Side-chain substitutions in a minibinder against a Bet v I/Major latex protein

The target was a Bet v I/Major latex protein domain-containing protein from Asteroideae.

Target sequence: MGLSGKKTFQVDIKCNGDVFFRYRLADLLIIAPEFMKSCELQEGEWGAVGSIVNTNYALDGRKQFVKHSIEAVDEEDKLITFKVHEGDLLTIYKSFKVHLHVNGTDDKITVTWTFVYDKTNDNIPDPDSLAEAAQNVTKYVETRLNPDLVAKINIPQLQ

Starting binder sequence: SPAMEMLKRFVHDVLFELLGDDAVVDVQVDRRGDTSTLVIDVRLKSTGKIMRIEIVFKGPIDEDILLQVDAIIRLGVTRLLNN

Structure prediction before any mutation:
């Protein structure tokens, strides 16, 4: 009953929302080498629903492994859901999902992270270190992306 | 300039990876002061669908710009193929 958990946190950054959302978790892992050590596409295509990615990352000075997939993408609302299939998180959680939501203007956004998990027992803490790492990665992206970049994609109907 | 030519080639390479020979691609880059304007026109031979991507940015054409241009192109192609 009380083993279900949810942790929601937000990071405000100066970044184009469409560019940030396009980077998705997999692309962000490639450009954030201090946190992410390797990121390998196992199945499907980068950023696609049903794709499977294997990631080695550092948390609290220790190597961690995760195999995850993109379960859902809402391009219009800029919402993406990742599901954890294997890895160190599942040694202490029965299940683990991550929701990422991007909201804001063309050059300033709020990135909302939501972790949804079931603990294996009452002694398992909430994933506060992972939340801090996610916040740090989100801030790192701000330092890499050009805030003065503006993009427009126009696809007219067939004539 | 060598940097502008490199950017054009990068765009062509990304679009060829994604669309192959089906895409007719035109890439123009204009730089005025510190501001660059990149205009990419794509037409699919198979369907006749077309797309224009316009990217305006400040600063040098560097690795961070290439990553952002790559992301925008991939988003555009996804929308083009799903339209």
């Amino acid at each position: 009953m009380g083993l279900s958990g949810k942790k929601t946190f937000q990071v405000d950054i100066k970044c184009n929302g469409d560019v940030f959302f396009r980077y998705r978790l997999a692309d962000l892992l490639i450009i954030a080498p201090e946190f992410m050590k390797s990121c390998e596409l196992q199945e499907g295509e980068w950023g696609a629903v049903g794709s499977i990615v294997n990631t080695n990352y550092a948390l609290d000075g220790r190597k961690q492994f995760v195999k995850h997939s993109i379960e859902a993408v809402d391009e219009e609302d800029k919402l993406i859901t990742f599901k954890v299939h294997e890895g160190d998180l599942l040694t202490i959680y029965k299940s683990f999902k991550v929701h990422l939501h991007v909201n804001g203007t063309d050059d300033k956004i709020t990135v909302t992270w939501t972790f949804v998990y079931d603990k294996t027992n009452d002694n398992i803490p909430d994933p506060d270190s992972l939340a801090e790492a996610a916040q740090n990665v989100t801030k790192y992206v701000e330092t890499r992306l050009n805030p003065d970049l503006v993009a427009k994609i126009n696809i007219p109907q067939l004539q | 300039s060598p940097a502008m030519e490199m950017l054009k080639r990068f765009v062509h390479d990304v679009l060829f990876e994604l669309l192959g020979d089906d895409a007719v691609v035109d890439v123009q880059v204009d730089r005025r002061g510190d501001t660059s304007t990149l205009v990419i026109d794509v037409r699919l031979k198979s369907t006749g669908k077309i797309m224009r991507i316009e990217i305006v940015f400040k600063g040098p054409i560097d690795e961070d710009i290439l990553l952002q241009v790559d992301a925008i192109i991939r988003l555009g192609v996804t929308r083009l193929l799903n339209n």

Every structure described here, and every gain, loss or lack of change, was estimated by computation rather than measured.

Candidate 1. The first substitutions in the binder were M51Q and E54K in strand 3 and A71W in helix 2. M51 had rested on target I153 and I155, E54 had shared a backbone hydrogen bond with target K152, and A71 had touched target R22. The candidate ranked far lower, and the starting sequence remained the working design. No reliable bound arrangement emerged. Glutamine may have suited the two isoleucines poorly, or tryptophan may have been too large for the space left by alanine.

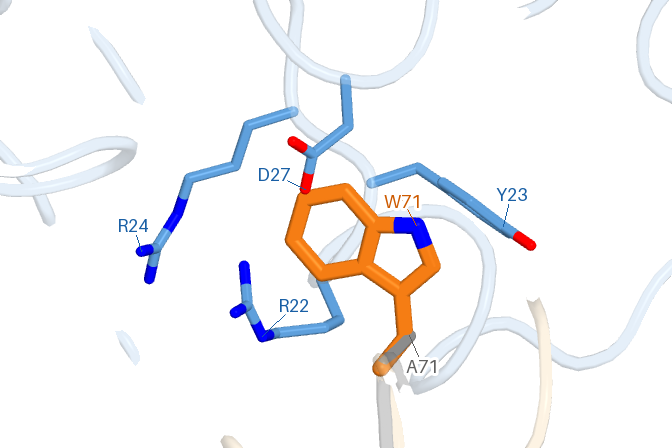
A71W overlaid on the earlier pose near target R22, Y23, R24 and D27, with the old side chain gray, the new one orange and target residues blue. Each close-up shows one of several predicted models, with close polar atoms joined by dashes; a bond that most other predictions lack is treated as absent in the text.

Candidate 2. E54M and K58S in strand 3 were combined with G76Y in helix 2. E54 had paired with target K152, K58 had made a backbone hydrogen bond to target N146 while lying against D148, and G76 had grazed target I153 and I155. The set was predicted to be severely damaging. The binder could not be placed with confidence, perhaps because a tyrosine ring did not fit where glycine had let the helix approach the target.

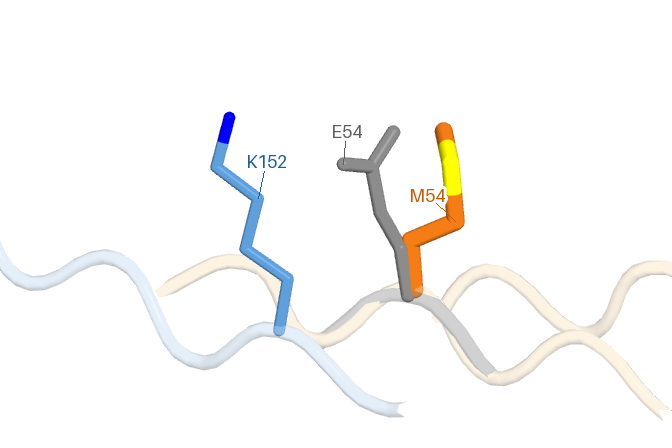
E54M overlaid on the earlier pose beside target K152.

Candidate 3. I50P and V56I altered strand 3, and N83Q the binder's C-terminus. I50 had lain against target P156, V56 had paired with the backbone of target V150, and N83 had only brushed target I155. The substitutions were predicted to be tolerated, without gain, and were not kept. Both strand contacts survived, and the longer Q83 settled on I155, but binder L67 and A71 lost touch with target Y23 and R22. The added and lost contacts may have offset each other.

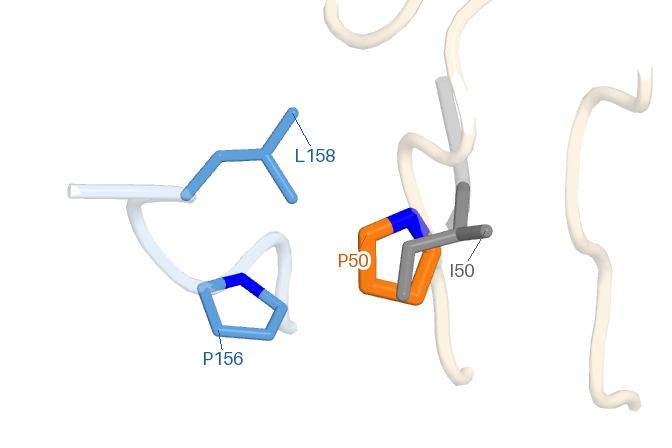
I50P with target P156 and L158.

Candidate 4. I53N and I55L in strand 3 came with L75E in helix 2. On the target, I53 had contacted I153, I55 had contacted L149, and L75 had lain across D18 and I153. This candidate ranked far below the working design and gave no dependable model of the complex. I55L was chemically mild, so the likelier causes were the two polar side chains introduced beside the nonpolar I153, one of which also brought negative charge toward D18.

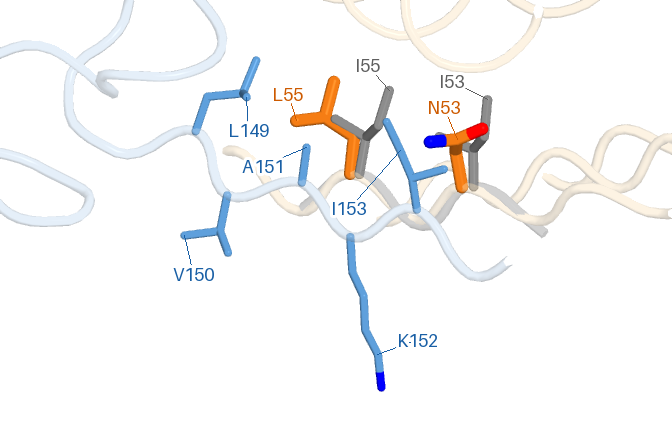
I55L and I53N overlaid on the earlier pose along target L149 to I153.

Candidate 5. H12Y in helix 1 accompanied Q68E and L75E in helix 2. H12 had lacked any steady partner, whereas Q68 had nestled against target V19, L145 and L149 and hydrogen-bonded to the backbone of N146. L75 had covered target D18 and I153. The combination was predicted to be damaging, and its binding geometry was uncertain. Glutamate resembles glutamine in shape but lacks its hydrogen-bond donor, and both new charges may have been costly to shield from water.

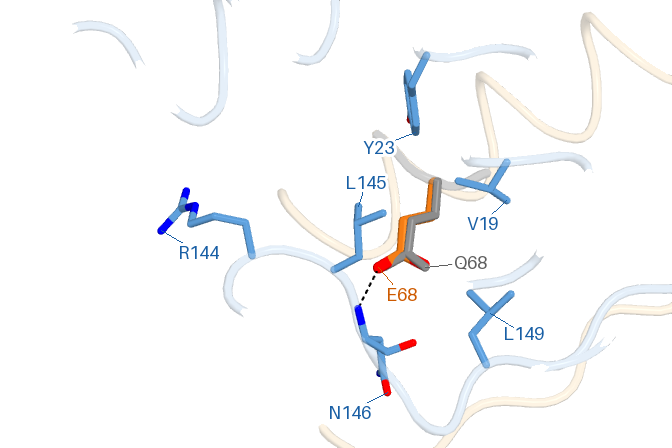
Q68E among target V19, Y23, L145, N146 and L149.

Candidate 6. I55E and F57Y replaced two strand residues that had pressed on target L149, and L75A shortened the helix residue facing target D18 and I153. The result ranked much lower, with no trustworthy placement on the target. Each substitution reduced hydrophobic character at the interface, and a carboxylate beside L149 was plausibly the most disruptive.

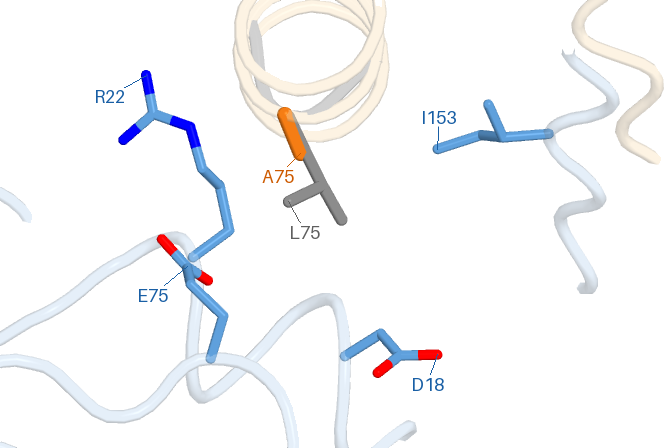
L75A overlaid on the earlier pose near target D18, R22, E75 and I153.

Candidate 7. T47W in a loop was joined by E54N and G76L. T47 had marginally touched target L158, E54 had bonded to the backbone of target K152, and G76 had skirted target I153 and I155. The candidate ranked lower. Its position on the target was unresolved, so contacts offered no explanation, although this second setback involving a large residue at position 76 suggested limited room there.

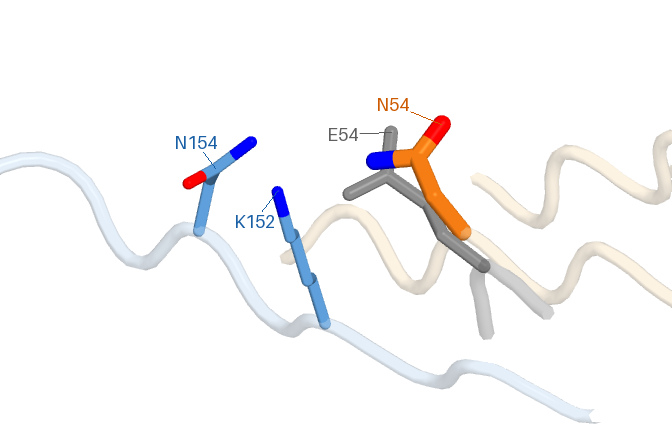
E54N beside target K152 and N154.

Candidate 8. D64E and R74D in helix 2 were tried with N83Q. D64 had lain against target R144 in a salt bridge, R74 had leaned on target R22, and N83 had just reached target I155. The ranking was essentially unchanged, and the working design stood. E64 preserved the salt bridge, D74 formed another with R22, and Q83 rested on I155. The extra charge pair brought no evident benefit, possibly because water competes well for exposed charges.

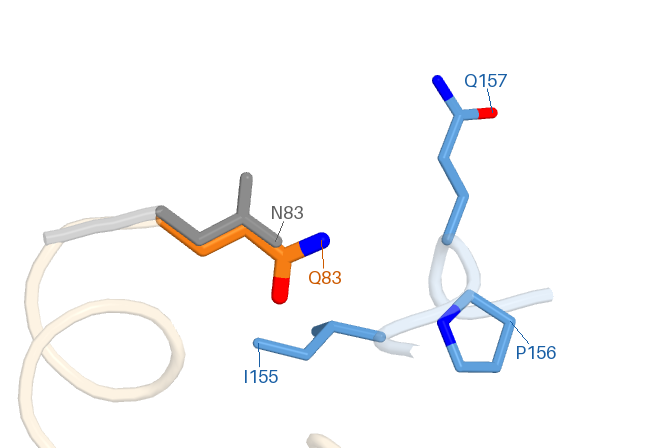
N83Q with target I155, P156 and Q157.

Candidate 9. D64R, I65T and L75V all fell in helix 2. D64 had paired with target R144, I65 had contacted target N146, and L75 had spanned target D18 and I153. Together they were predicted to be advantageous, and all three entered the working design. R64 lay along target R144, L145 and N146 and hydrogen-bonded to the L145 backbone. V75 kept leucine's partners and added target R22, while T65 made only glancing contact and binder L67 left target Y23. The broader reach of R64 may have outweighed the lost salt bridge, though its contribution was not isolated.

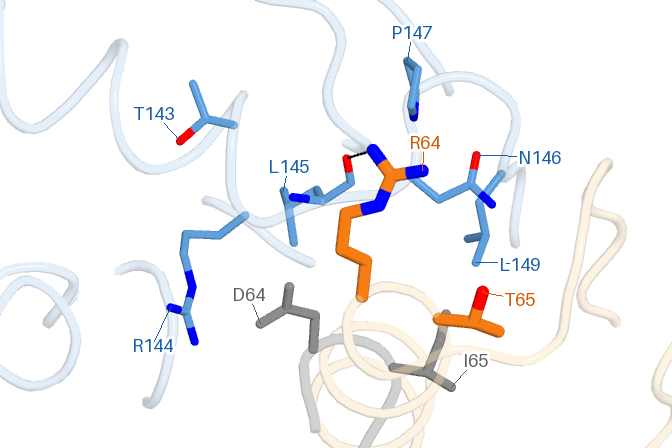
D64R and I65T near target R144, L145, N146 and L149.

Candidate 10. I53V, T65S and Q68R were made in the new working design. I53 had touched target I153, T65 had brushed target N146 and L149, and Q68 had fitted against target L145, N146 and L149 while bonding to the N146 backbone. A large fall in rank followed, and no convincing complex was obtained. Two substitutions merely removed a carbon each, which made the long, charged arginine in glutamine's snug site the leading suspect.

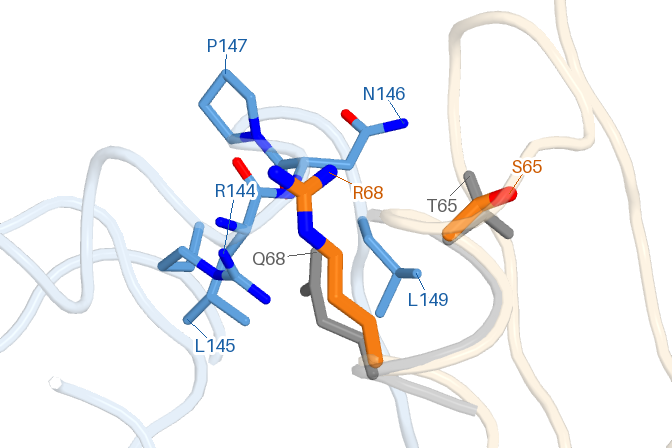
Q68R and T65S overlaid on the earlier pose near target L145, N146 and L149.

Candidate 11. V14L in helix 1, I50V in strand 3 and L67A in helix 2 were combined. Of the old residues, only I50 had a steady partner, target P156. The changes were predicted to be tolerated but were not carried forward. V50 still met P156, and the other two positions remained without stable contacts. Position 50 thus seemed to accept valine or proline about as readily as isoleucine.

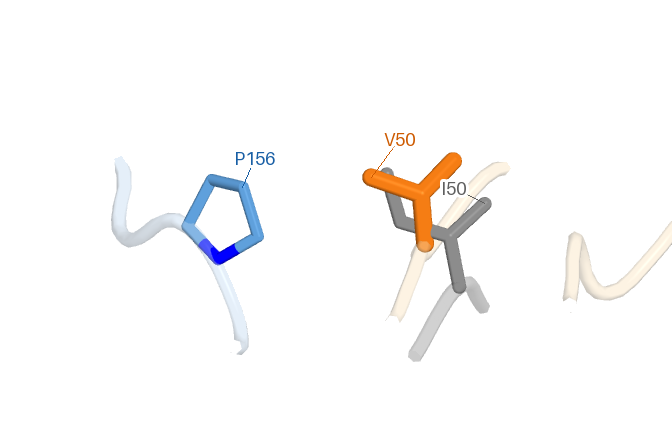
I50V beside target P156.

Candidate 12. T65Y, Q68I and T78W changed three polar residues of helix 2. T65 had lightly touched target N146 and L149, Q68 had held its hydrogen bond to the N146 backbone, and T78 had grazed target R22. The candidate ranked below the working design. On the target, Y65 met L149, W78 met E75, and I68 contacted V19, L145 and L149 without the hydrogen bond. Binder R64 also lost its packing against L145 and sat near the positive charge of target R144. Added nonpolar contact apparently did not repay these costs.

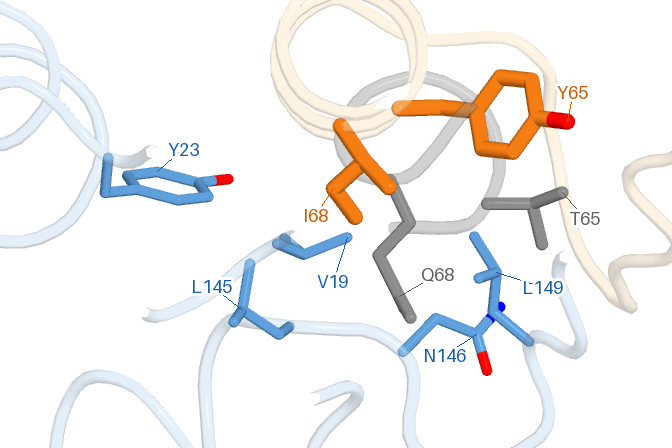
Q68I and T65Y among target V19, Y23, L145, N146 and L149.

Candidate 13. The substitutions were T65I, I72T and T78S, again in helix 2. I72 had sat among target V19, A151 and I153, while the two threonines had made only faint contacts. The prediction was that they were damaging as a group. I65 regained target N146 and binder I55 picked up A151, but T72 retained only I153 and S78 had no steady partner. The likeliest cost was a smaller, polar residue at position 72 leaving a hydrophobic patch underfilled.

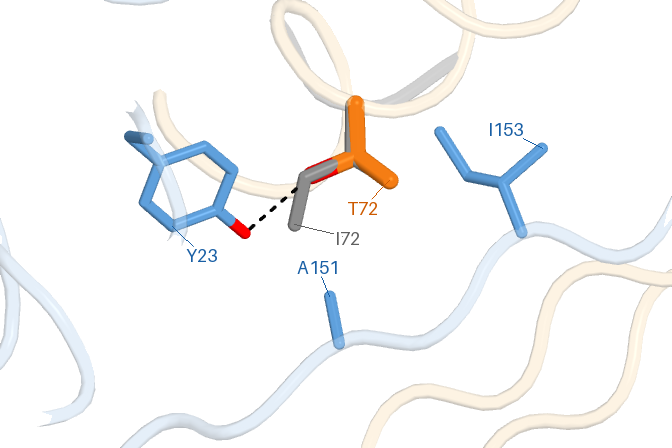
I72T near target Y23, A151 and I153, with the old binder overlaid on the new pose.

Candidate 14. Q68R, V75E and R79Q each changed a charge on helix 2. Q68 had bonded to target N146, V75 had contacted target D18, R22 and I153, and R79 had formed a salt bridge with D18. The candidate ranked far lower and had no well-defined binding mode. Besides possible crowding at position 68, it deprived D18 of a positive partner and offered a negative neighbor, which probably compounded the harm.

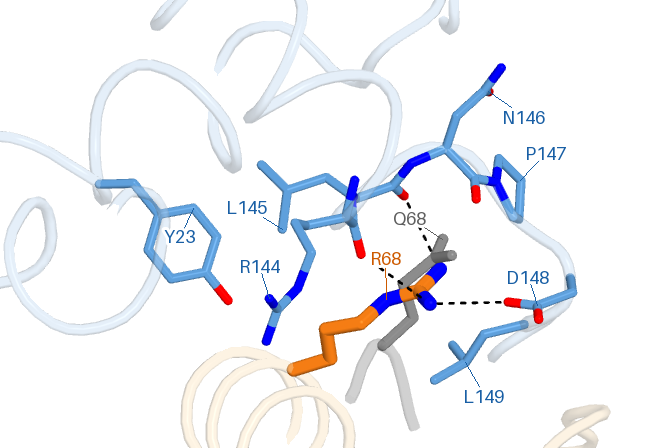
Q68R with target Y23 and R144 to L149.

Candidate 15. I50F, Q68R and R79S replaced, respectively, the binder's contact with target P156, its hydrogen-bond donor to target N146 and its salt-bridge partner for target D18. These were predicted to be strongly damaging, and the complex could not be modelled reliably. All three candidates carrying R68 had fallen steeply, which implicated that residue, although it was never tested alone.

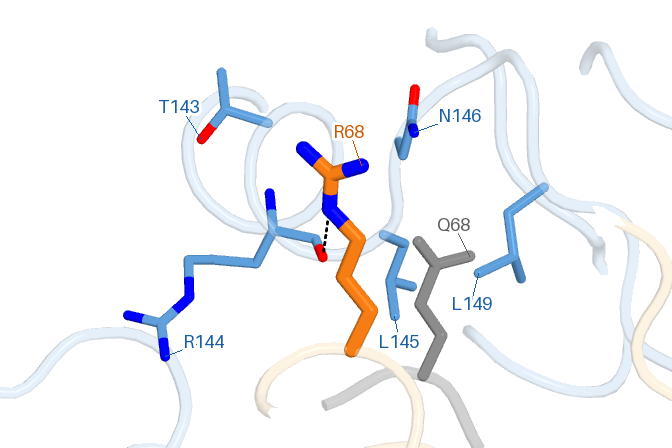
Q68R beside target T143, R144, L145, N146 and L149.

Candidate 16. R64W, R79I and L80W lay toward the two ends of helix 2. R64 had stretched along target R144 to N146, R79 had paired with target D18, and L80 had rested on target I155. The candidate ranked lower, with no secure placement from which to read new contacts. Loss of the salt bridge or the bulk of either tryptophan could have been responsible.

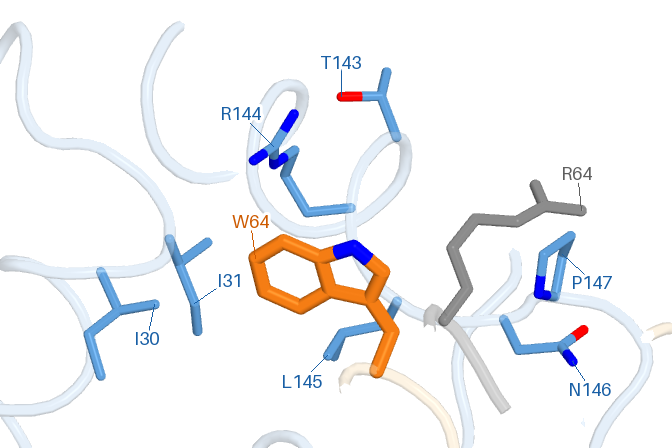
R64W near target I30, I31, R144, L145 and N146.

Candidate 17. R64F was combined with A71S and V75E. R64 had lain along target R144 to N146 and bonded to the L145 backbone, A71 had touched target V19, and V75 had covered target D18, R22 and I153. The trio was predicted to be damaging. F64 contacted target I30 and R144, S71 made only slight contacts, and binder R79 reached I153. Binder E75 gained a salt bridge with R22 but lay close to the target's own D18 and E75. Repulsion there was a plausible cause, consistent with the decline of every candidate bearing glutamate at this position.

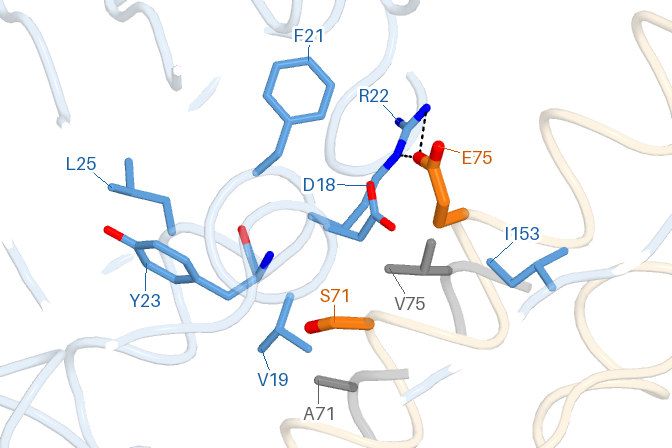
V75E and A71S among target D18, V19, R22, Y23 and I153.

Candidate 18. E54A in strand 3 was combined with E63D and R64F in helix 2. E54 had paired with the backbone of target K152, E63 had scarcely touched target R144, and R64 had run along target R144 to N146. This candidate ranked far higher and became the working design. A54 kept the backbone bond, which required no particular side chain. D63 met target I30, and F64 lay against I30, R144 and L145. Binder V75 also gained target V19, and binder T78 hydrogen-bonded to target R22. The phenyl ring probably supplied nonpolar contact while removing a positive charge beside R144. Since F64 had also appeared in candidate 17, the accompanying substitutions evidently mattered, and no single change could be credited.

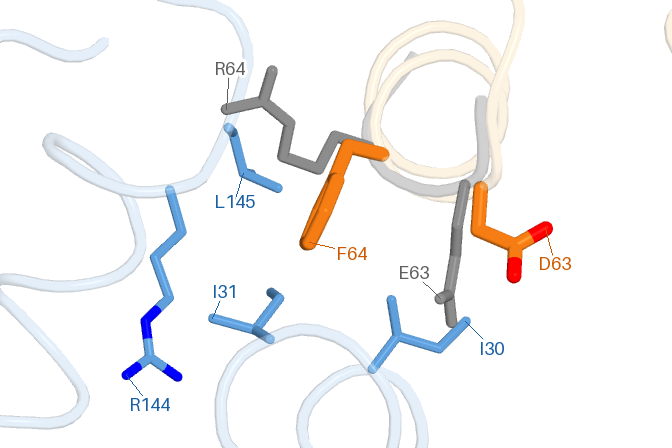
R64F and E63D near target I30, I31, R144 and L145, with the old binder overlaid on the new pose.

Candidate 18 was the best design overall. It carried E54A, E63D, D64F, I65T and L75V relative to the starting binder, ranked far above it, and had a confidently predicted interface.

Final binder sequence: SPAMEMLKRFVHDVLFELLGDDAVVDVQVDRRGDTSTLVIDVRLKSTGKIMRIAIVFKGPIDDFTLLQVDAIIRVGVTRLLNN

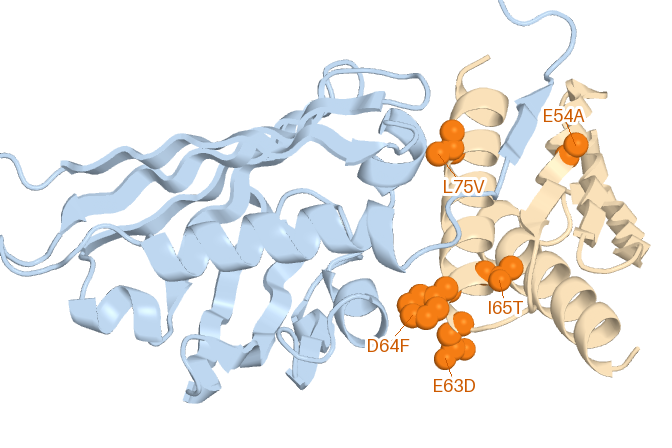
The whole final complex, with the target pale blue, the binder pale orange and the side chains that differ from the start as orange spheres.

The predictions favored a binder that paired one strand with the target's strand and laid a helix alongside. Binder R52, A54 and V56 made backbone hydrogen bonds to target N154, K152 and V150, and binder K58 added one to target N146. Between them, hydrophobic M51, I53, I55 and F57 covered target I155, I153 and L149. Candidates that made these four positions more polar ranked far lower, whereas position 50, at the edge, was more permissive.

On the helix, the favored arrangement placed phenylalanine at 64 against target I30, R144 and L145, with binder D63 and L67 also meeting I30. It kept glutamine at 68 for its fit and its bond to the target's N146 backbone, isoleucine at 72 against target A151 and I153, and a compact, nonpolar valine at 75. Farther along, binder T78 bonded to target R22, R79 paired with target D18, and L80 covered target I155. Because substitutions always came in groups, the preferences at single positions remained inferences. Within that limit, the predictions argued against replacing Q68 or R79, placing glutamate at 75 or a small polar residue at 72, and adding bulk at G76.